# A Nanobody Against a Staphylococcal DUF1798 Protein

Let's begin with a phenylalanine. It sits on a helix of our target, a DUF1798 domain-containing protein from Staphylococcaceae, and both the framework and the CDR2 loop of our starting nanobody gather around it.

Here is the target: MSRKASFEDLRALLDEVDRRYDMARSGHEFDFASEVEPFLEENKGLVDAISGIGTDFRFNPPTREKVVEEFMELLMTCHAGRFSLKLYREKYKFINMWLAHAEREGLFR

And here is the starting nanobody: QLQLVESGGGLVQAGGSMRLSCAASRNNLNLLMGWHRQAPGKQRELVAKIFREVAFYADSVKGRFTISRDNTKNTVYLQMNSLKVEDTAVYYCAAQFLSSTNDYWGQGTQVTVSS

Structure prediction before any mutation:
């Protein structure tokens, strides 16, 4: 599972990122050592594994790299309510769109 | 390789303020930076972390310390206000790229708070 990115695992991770951002926006203050750092350490390998899925004309290597970078950022910034809602939604949408494209085009296989 | 250069430590009276600086040799938006401290006979503990515009603090310093980052200078600052004797420690700058398992550490700077 963690050695190979799956759409289902990445989808679940993105859902958890969204849940954490909702909590942060509602005023919850995450503790770095007990909540943020473990989340990052547990999930950065899965996000890195996106680099190993297939590409096509639209989901090309630079775009795939950008998805990894944006997802890595959200693993951290989703814990802060001060992180811009506009930027969060733009990054979330970008990641979600390309993961859905990759699944539709069979690039996880 | 990443090099971290700390500055700003020294002696200060309780209730006083002090600012630590940590300059990094590379500019990287995906660099997680922060401060840890180690008091005599204690384990090293997290003080604060910053990633881009997002900061996190240990409960013991919340409201008194502020971490900030100047991306144009690749420098992270720790502004320490309302200092207490228990803040006395060696303060270490630390950095990590999010996609890496390698941590980078400065040599440490002594902060001594006298009553």
């Amino acid at each position: 599972m963690s050695r190979k990115a799956s759409f289902e695992d990445l989808r679940a991770l993105l859902d958890e990122v969204d849940r954490r951002y909702d909590m942060a926006r509602s005023g919850h203050e995450f503790d770095f050592a007990s909540e943020v750092e473990p989340f990052l350490e547990e999930n950065k390998g899965l996000v890195d594994a996106i680099s190993g899925i297939g590409t096509d004309f639209r989901f090309n290597p630079p775009t795939r790299e950008k998805v990894v970078e944006e997802f890595m950022e959200l693993l951290m910034t989703c814990h802060a309510g001060r992180f811009s809602l506009k930027l969060y939604r733009e990054k979330y949408k970008f990641i979600n769109m390309w993961l859905a494209h990759a699944e539709r085009e069979g690039l996880f296989r | 390789q990443l090099q971290l250069v700390e500055s700003g430590g020294g002696l200060v009276q309780a209730g006083g303020s002090m600012r630590l600086s940590c300059a990094a040799s590379r500019n990287n938006l995906n660099l997680l930076m922060g401060w840890h401290r180690q008091a005599p006979g204690k384990q090293r503990e997290l003080v604060a972390k910053i990633f881009r515009e997002v900061a996190f603090y240990a409960d013991s310093v919340k409201g008194r310390f502020t971490i900030s980052r100047d991306n144009t200078k690749n420098t992270v600052y720790l502004q320490m206000n309302s200092l207490k004797v228990e803040d006395t420690a060696v303060y270490y700058c630390a950095a990590q790229f999010l996609s890496s398992t390698n941590d980078y550490w400065g040599q440490g700077t002594q902060v001594t708070v006298s009553s």

All the structures and binding effects are computed predictions, and experiments might tell a different story. Numbering runs sequentially along each chain, with no antibody scheme.

Our phenylalanine is the target's F32, met by binder residues L46, K49 and F56. Nearby, the target's L40, M72 and M76 form a nonpolar patch bordered by charged side chains. Each trial makes substitutions in the best nanobody so far, which I'll call the parent sequence.

## The methionine patch and its surroundings

Our first trial is R52→Y + L98→K. In CDR2, R52 forms a salt bridge with target E73, while L98, in CDR3, rests on target L40, M72 and M76. Set against the parent sequence, the variant's predicted binding is far inferior. No reliable bound arrangement emerges, so I can only suggest the lost charge pair, the lysine facing a nonpolar patch, or both.

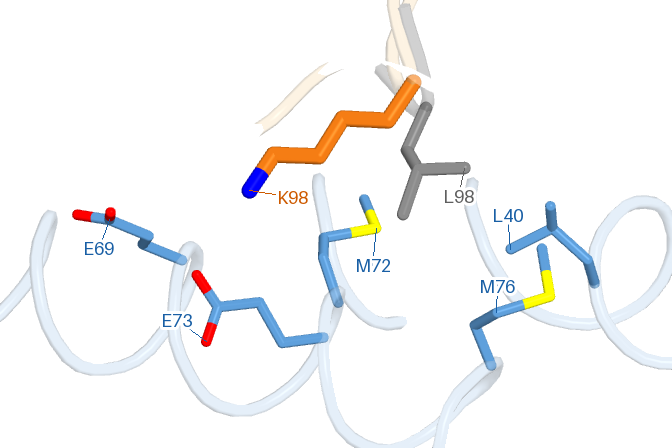
Binder L98→K, with the old side chain gray, the new one orange, and target L40, E69, M72, E73 and M76 blue. The close-ups each come from a single predicted structure, whose polar contacts are dashed; the description keeps to bonds found in a majority of the models.

Next is N30→K + T101→S. N30, in CDR1, only grazes target E69, and T101, in CDR3, grazes target K44. The predicted effect on binding is favorable, and this becomes the parent sequence. K30 makes a salt bridge with E69, S101 brushes target E41 and K44, and binder L98 gains contact with target E73. Since the substitutions arrive together, neither can claim the credit.

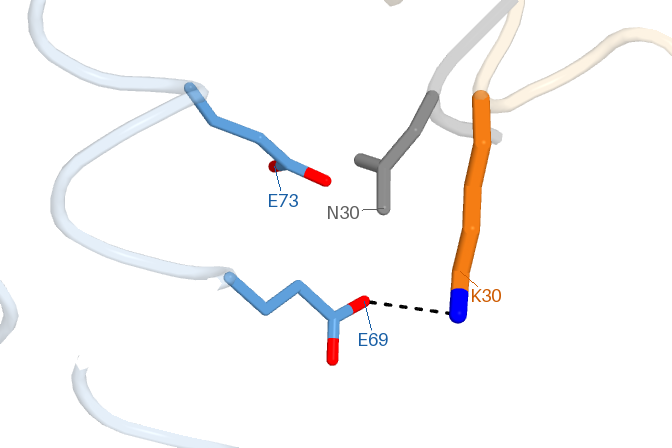
Binder N30→K beside target E69 and E73.

Now consider V54→W + S101→Q. V54, in CDR2, lies against target T77, A80 and F83, and S101 skims target E41 and K44. If I had to sum up the prediction, it'd be much worse. Tryptophan keeps valine's partners and glutamine still brushes K44, but binder E53 loses target F83, and binder F56 loses target V36 and H79. The large ring may be displacing its neighbours, though glutamine could share the blame.

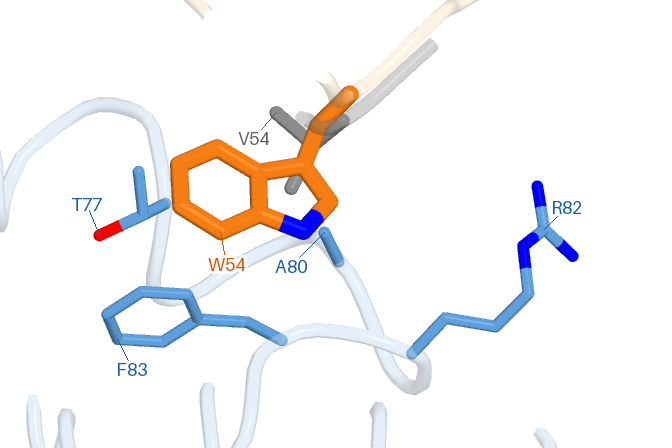
Binder V54→W among target T77, A80, R82 and F83.

Take F51→K + L98→F. F51, in CDR2, covers target E73, M76 and T77, and L98 touches target L40, M72, E73 and M76. Per the model, binding moves sharply downward from the parent sequence. The nanobody can't be placed with confidence, so we have no contacts to read. Trading a ring for a charge could hurt, and so could replacing leucine with a broader, stiffer group.

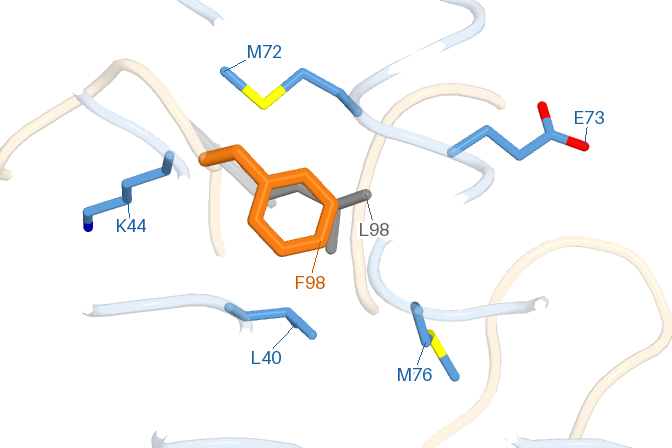
Binder L98→F with target L40, K44, M72, E73 and M76.

What about L98→R alone, replacing that same leucine on the methionine patch? Beside the parent sequence, its computed binding proves far inferior. Arginine stays on target M72 and forms salt bridges with target D48 and E65, but leaves L40, E73 and M76. The backbone hydrogen bond from binder S100 to target K44 goes too. I infer that the new charge pairs can't repay the loss of leucine's nonpolar fit.

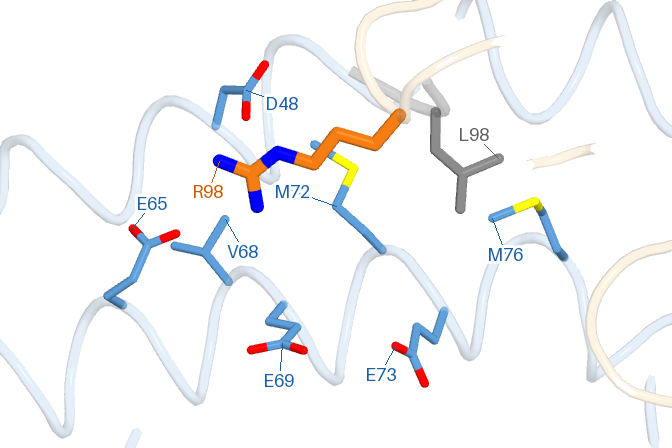
Binder L98→R with target D48, E65, M72, E73 and M76.

## CDR2 and the acidic rim

We turn to E53→G + S101→T. E53, in CDR2, leans on target F83, while S101 lightly meets target E41 and K44. The expected effect on binding is strongly unfavorable. Glycine holds no lasting contact, threonine just reaches K44, and binder L98 loses target E73. Glycine may loosen CDR2, but we've also undone an earlier substitution, and the effects can't be separated.

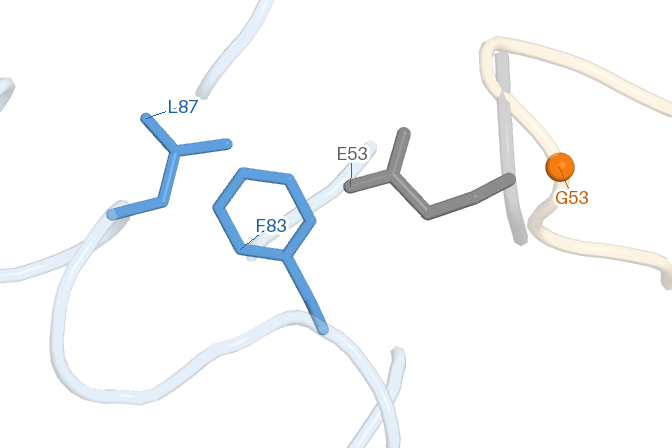
Binder E53→G near target F83 and L87.

In F51→W + R52→A, we change the ring over target E73, M76 and T77, along with the arginine paired with E73. My short summary of the prediction is much worse. Tryptophan keeps E73 and M76 but misses T77, and alanine can't make the salt bridge. Binder L98 also comes away from target L40 and M76. Crowding, lost attraction or both could be responsible.

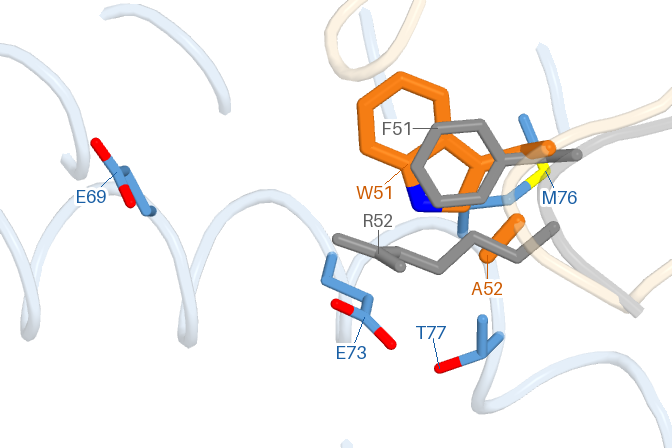
Binder F51→W + R52→A with target E69, E73, M76 and T77.

Then comes K30→N + S99→E. K30 pairs with target E69, and S99, in CDR3, sits just within reach of target K44, D48 and M72. Modelled binding moves steeply downward. Asparagine only grazes E69, glutamate only grazes D48 and M72, and binder L98 loses target E73. Both substitutions make the binder more negative opposite acidic residues, and repulsion between E99 and D48 is one plausible cause.

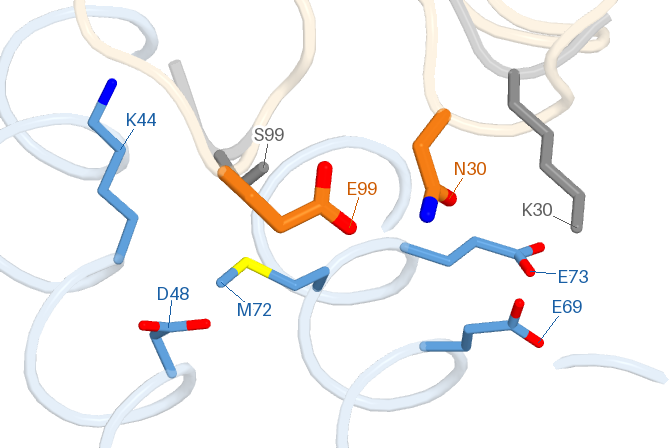
Binder K30→N + S99→E with target K44, D48, E69, M72 and E73.

Now try Q96→R, in CDR3, where glutamine makes only glancing contact with target E41. Set against the parent sequence, its predicted binding is superior, so we carry it forward. Arginine forms salt bridges with target E37 and E41. It also approaches the positive charge of target K44, but attraction to the glutamates, a helical turn apart, apparently outweighs that repulsion.

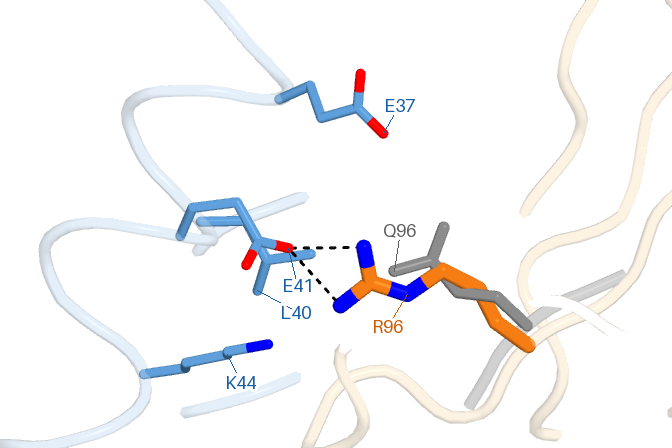
Binder Q96→R facing target E37, L40, E41 and K44.

Back in CDR2, we have E53→F + F56→Y. E53 touches target F83, and F56 nestles against target F32, V36 and H79. The computed effect on binding is strongly unfavorable. Yet the contacts look attractive: F53 meets target R82 and F83, while Y56 keeps F32 and V36 and hydrogen bonds to the backbone of target M76. Tyrosine does lose H79, which may matter, but the contacts don't fully explain this result.

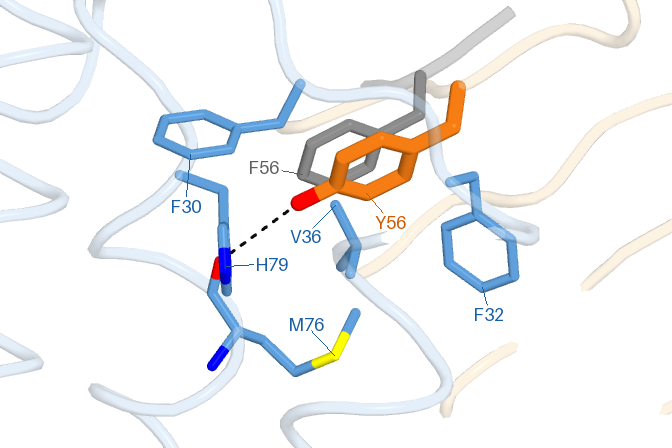
Binder F56→Y among target F30, F32, V36, M76 and H79.

With R96→V, we replace the arginine that pairs with target E37 and E41. Put briefly, the prediction is much worse. Valine finds no steady partner, binder L98 loses target L40, and binder S101 loses a hydrogen bond to target K44. Taken with the glutamine comparison, this suggests that position 96 benefits from reach combined with positive charge.

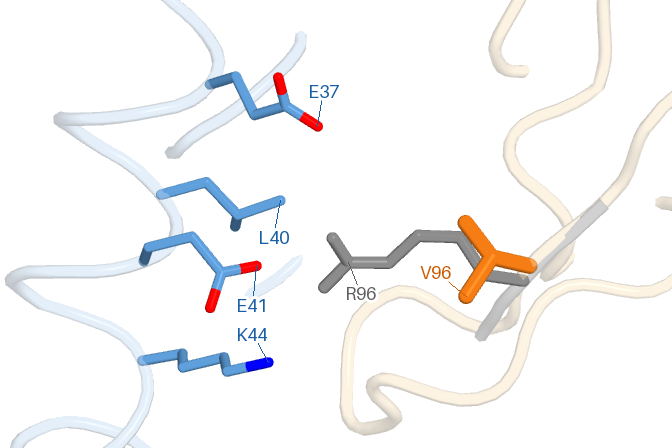
Binder R96→V facing target E37, L40, E41 and K44.

V54→I adds a carbon to the valine lying against target T77, A80 and F83. Per the model, binding moves neither appreciably up nor down, and the parent sequence keeps valine. Isoleucine holds A80 and F83 while letting go of T77. A similar branched, nonpolar side chain seems to do much the same job.

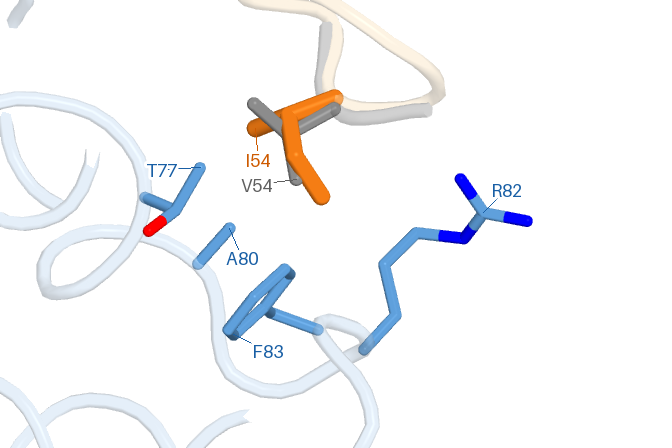
Binder V54→I among target T77, A80, R82 and F83.

Over in CDR1, K30→G removes the lysine paired with target E69. Compared with the parent sequence, predicted binding is practically indistinguishable, and lysine stays. Glycine has no stable contact with the target, so that salt bridge appears dispensable, at least in this background. An exposed charge pair often yields little, because water already suits both partners.

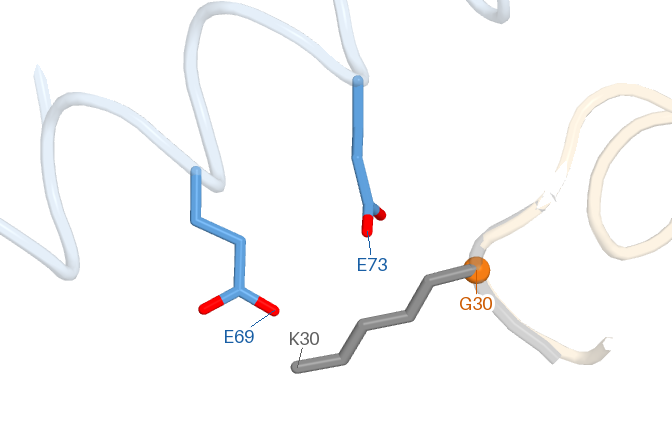
Binder K30→G beside target E69 and E73.

## Around the target's F32 and M72

F56→L changes the ring that meets target F32, V36 and H79. Its predicted effect on binding is strongly unfavorable. Leucine still touches F32 and V36 but no longer reaches H79. Nonpolar character alone seems insufficient here, and phenylalanine's size and flat shape probably let it span the site.

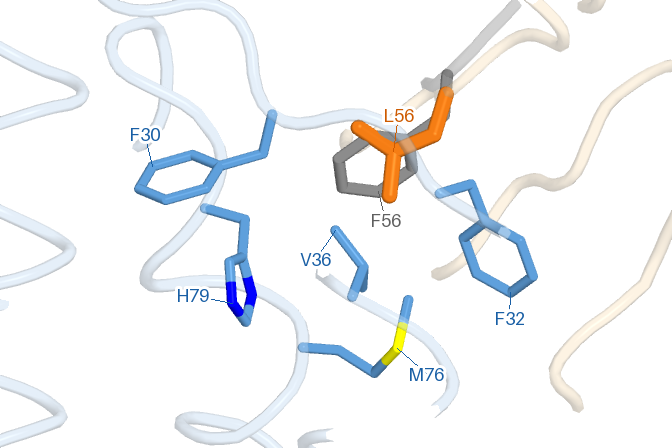
Binder F56→L among target F30, F32, V36, M76 and H79.

Consider S99→R, at the serine that skims target K44, D48 and M72. In a word, the prediction is neutral, and serine stays. Arginine gains salt bridges with target D48 and E65 and settles against M72, so the contacts alone would have misled us. Perhaps restraining a long side chain and stripping away its water costs about what those contacts return.

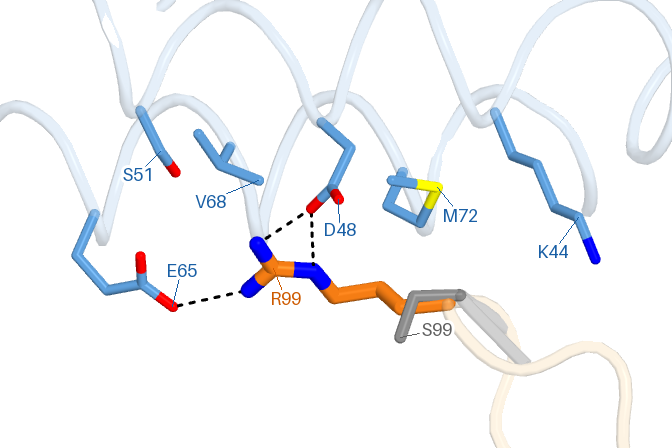
Binder S99→R with target K44, D48, E65 and M72.

L98→Y returns us to the leucine on target L40, M72, E73 and M76. Relative to the parent sequence, modelled binding moves downward. Tyrosine retains M72, E73 and M76 but loses L40. The penalty is milder than arginine's was, suggesting that a ring preserves some of the fit without matching leucine's branched shape.

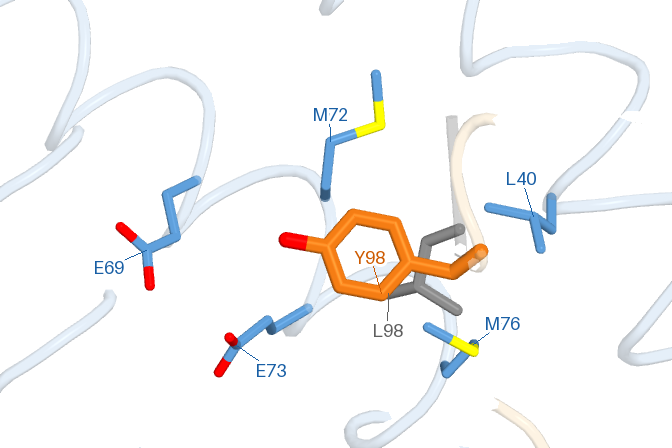
Binder L98→Y with target L40, E69, M72, E73 and M76.

In L32→G, we remove a CDR1 side chain that touches both the target's F32 and its M76. Set against the parent sequence, the variant's predicted binding is far inferior. Glycine keeps neither contact, and although binder F56 picks up M76, binder L98 loses target L40 and E73. I suspect this leucine both fills space at the interface and supports the neighbouring loops.

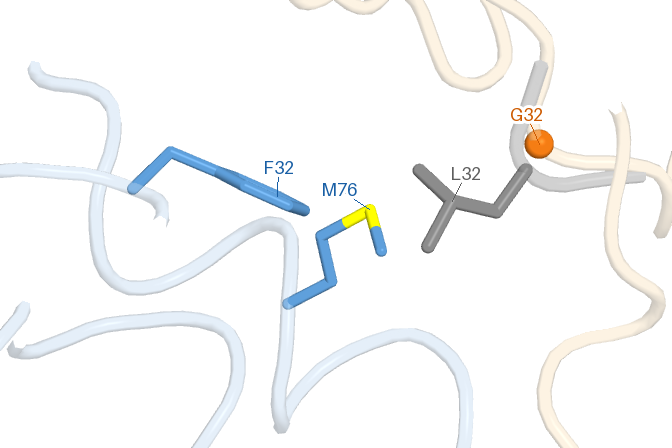
Binder L32→G beside target F32 and M76.

## The interface as a whole

The best design overall carries N30→K + Q96→R + T101→S. Its modelled interface is confident, and it is predicted to bind far better than the starting nanobody.

Here is its sequence: QLQLVESGGGLVQAGGSMRLSCAASRNNLKLLMGWHRQAPGKQRELVAKIFREVAFYADSVKGRFTISRDNTKNTVYLQMNSLKVEDTAVYYCAARFLSSSNDYWGQGTQVTVSS

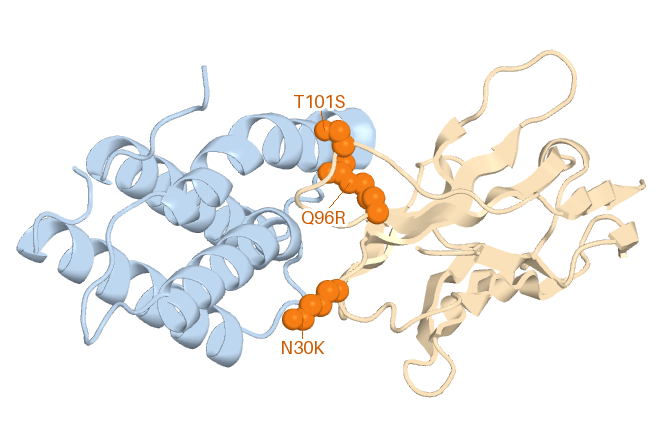
The whole final complex, with the target pale blue, the binder pale orange, and side chains that differ from the start as orange spheres.

So what does this target want? The predictions favor a closely fitted nonpolar centre. That means leucine at binder position 32 against target F32 and M76, phenylalanine at 56 reaching from target F32 to H79, and leucine at 98 across target L40 and the methionines. At the rim, they favor arginine at binder position 96, facing target E37 and E41. Single substitutions support each of those choices.

Binder position 54 accepts valine or isoleucine. Keeping the binder's F51, R52, E53 and S101 looks prudent, although the evidence there comes only from paired substitutions. Positive charge at binder positions 30 and 99 appears optional, even though it makes salt bridges.

The predictions argue against charge or an aromatic ring at binder position 98, and against shrinking the side chains at 32, 56 or 96. More tentatively, they discourage tryptophan at 51 or 54 and an acid at 99. They favor adding a charge where it reaches the target's E37 and E41 while leaving the nonpolar centre intact.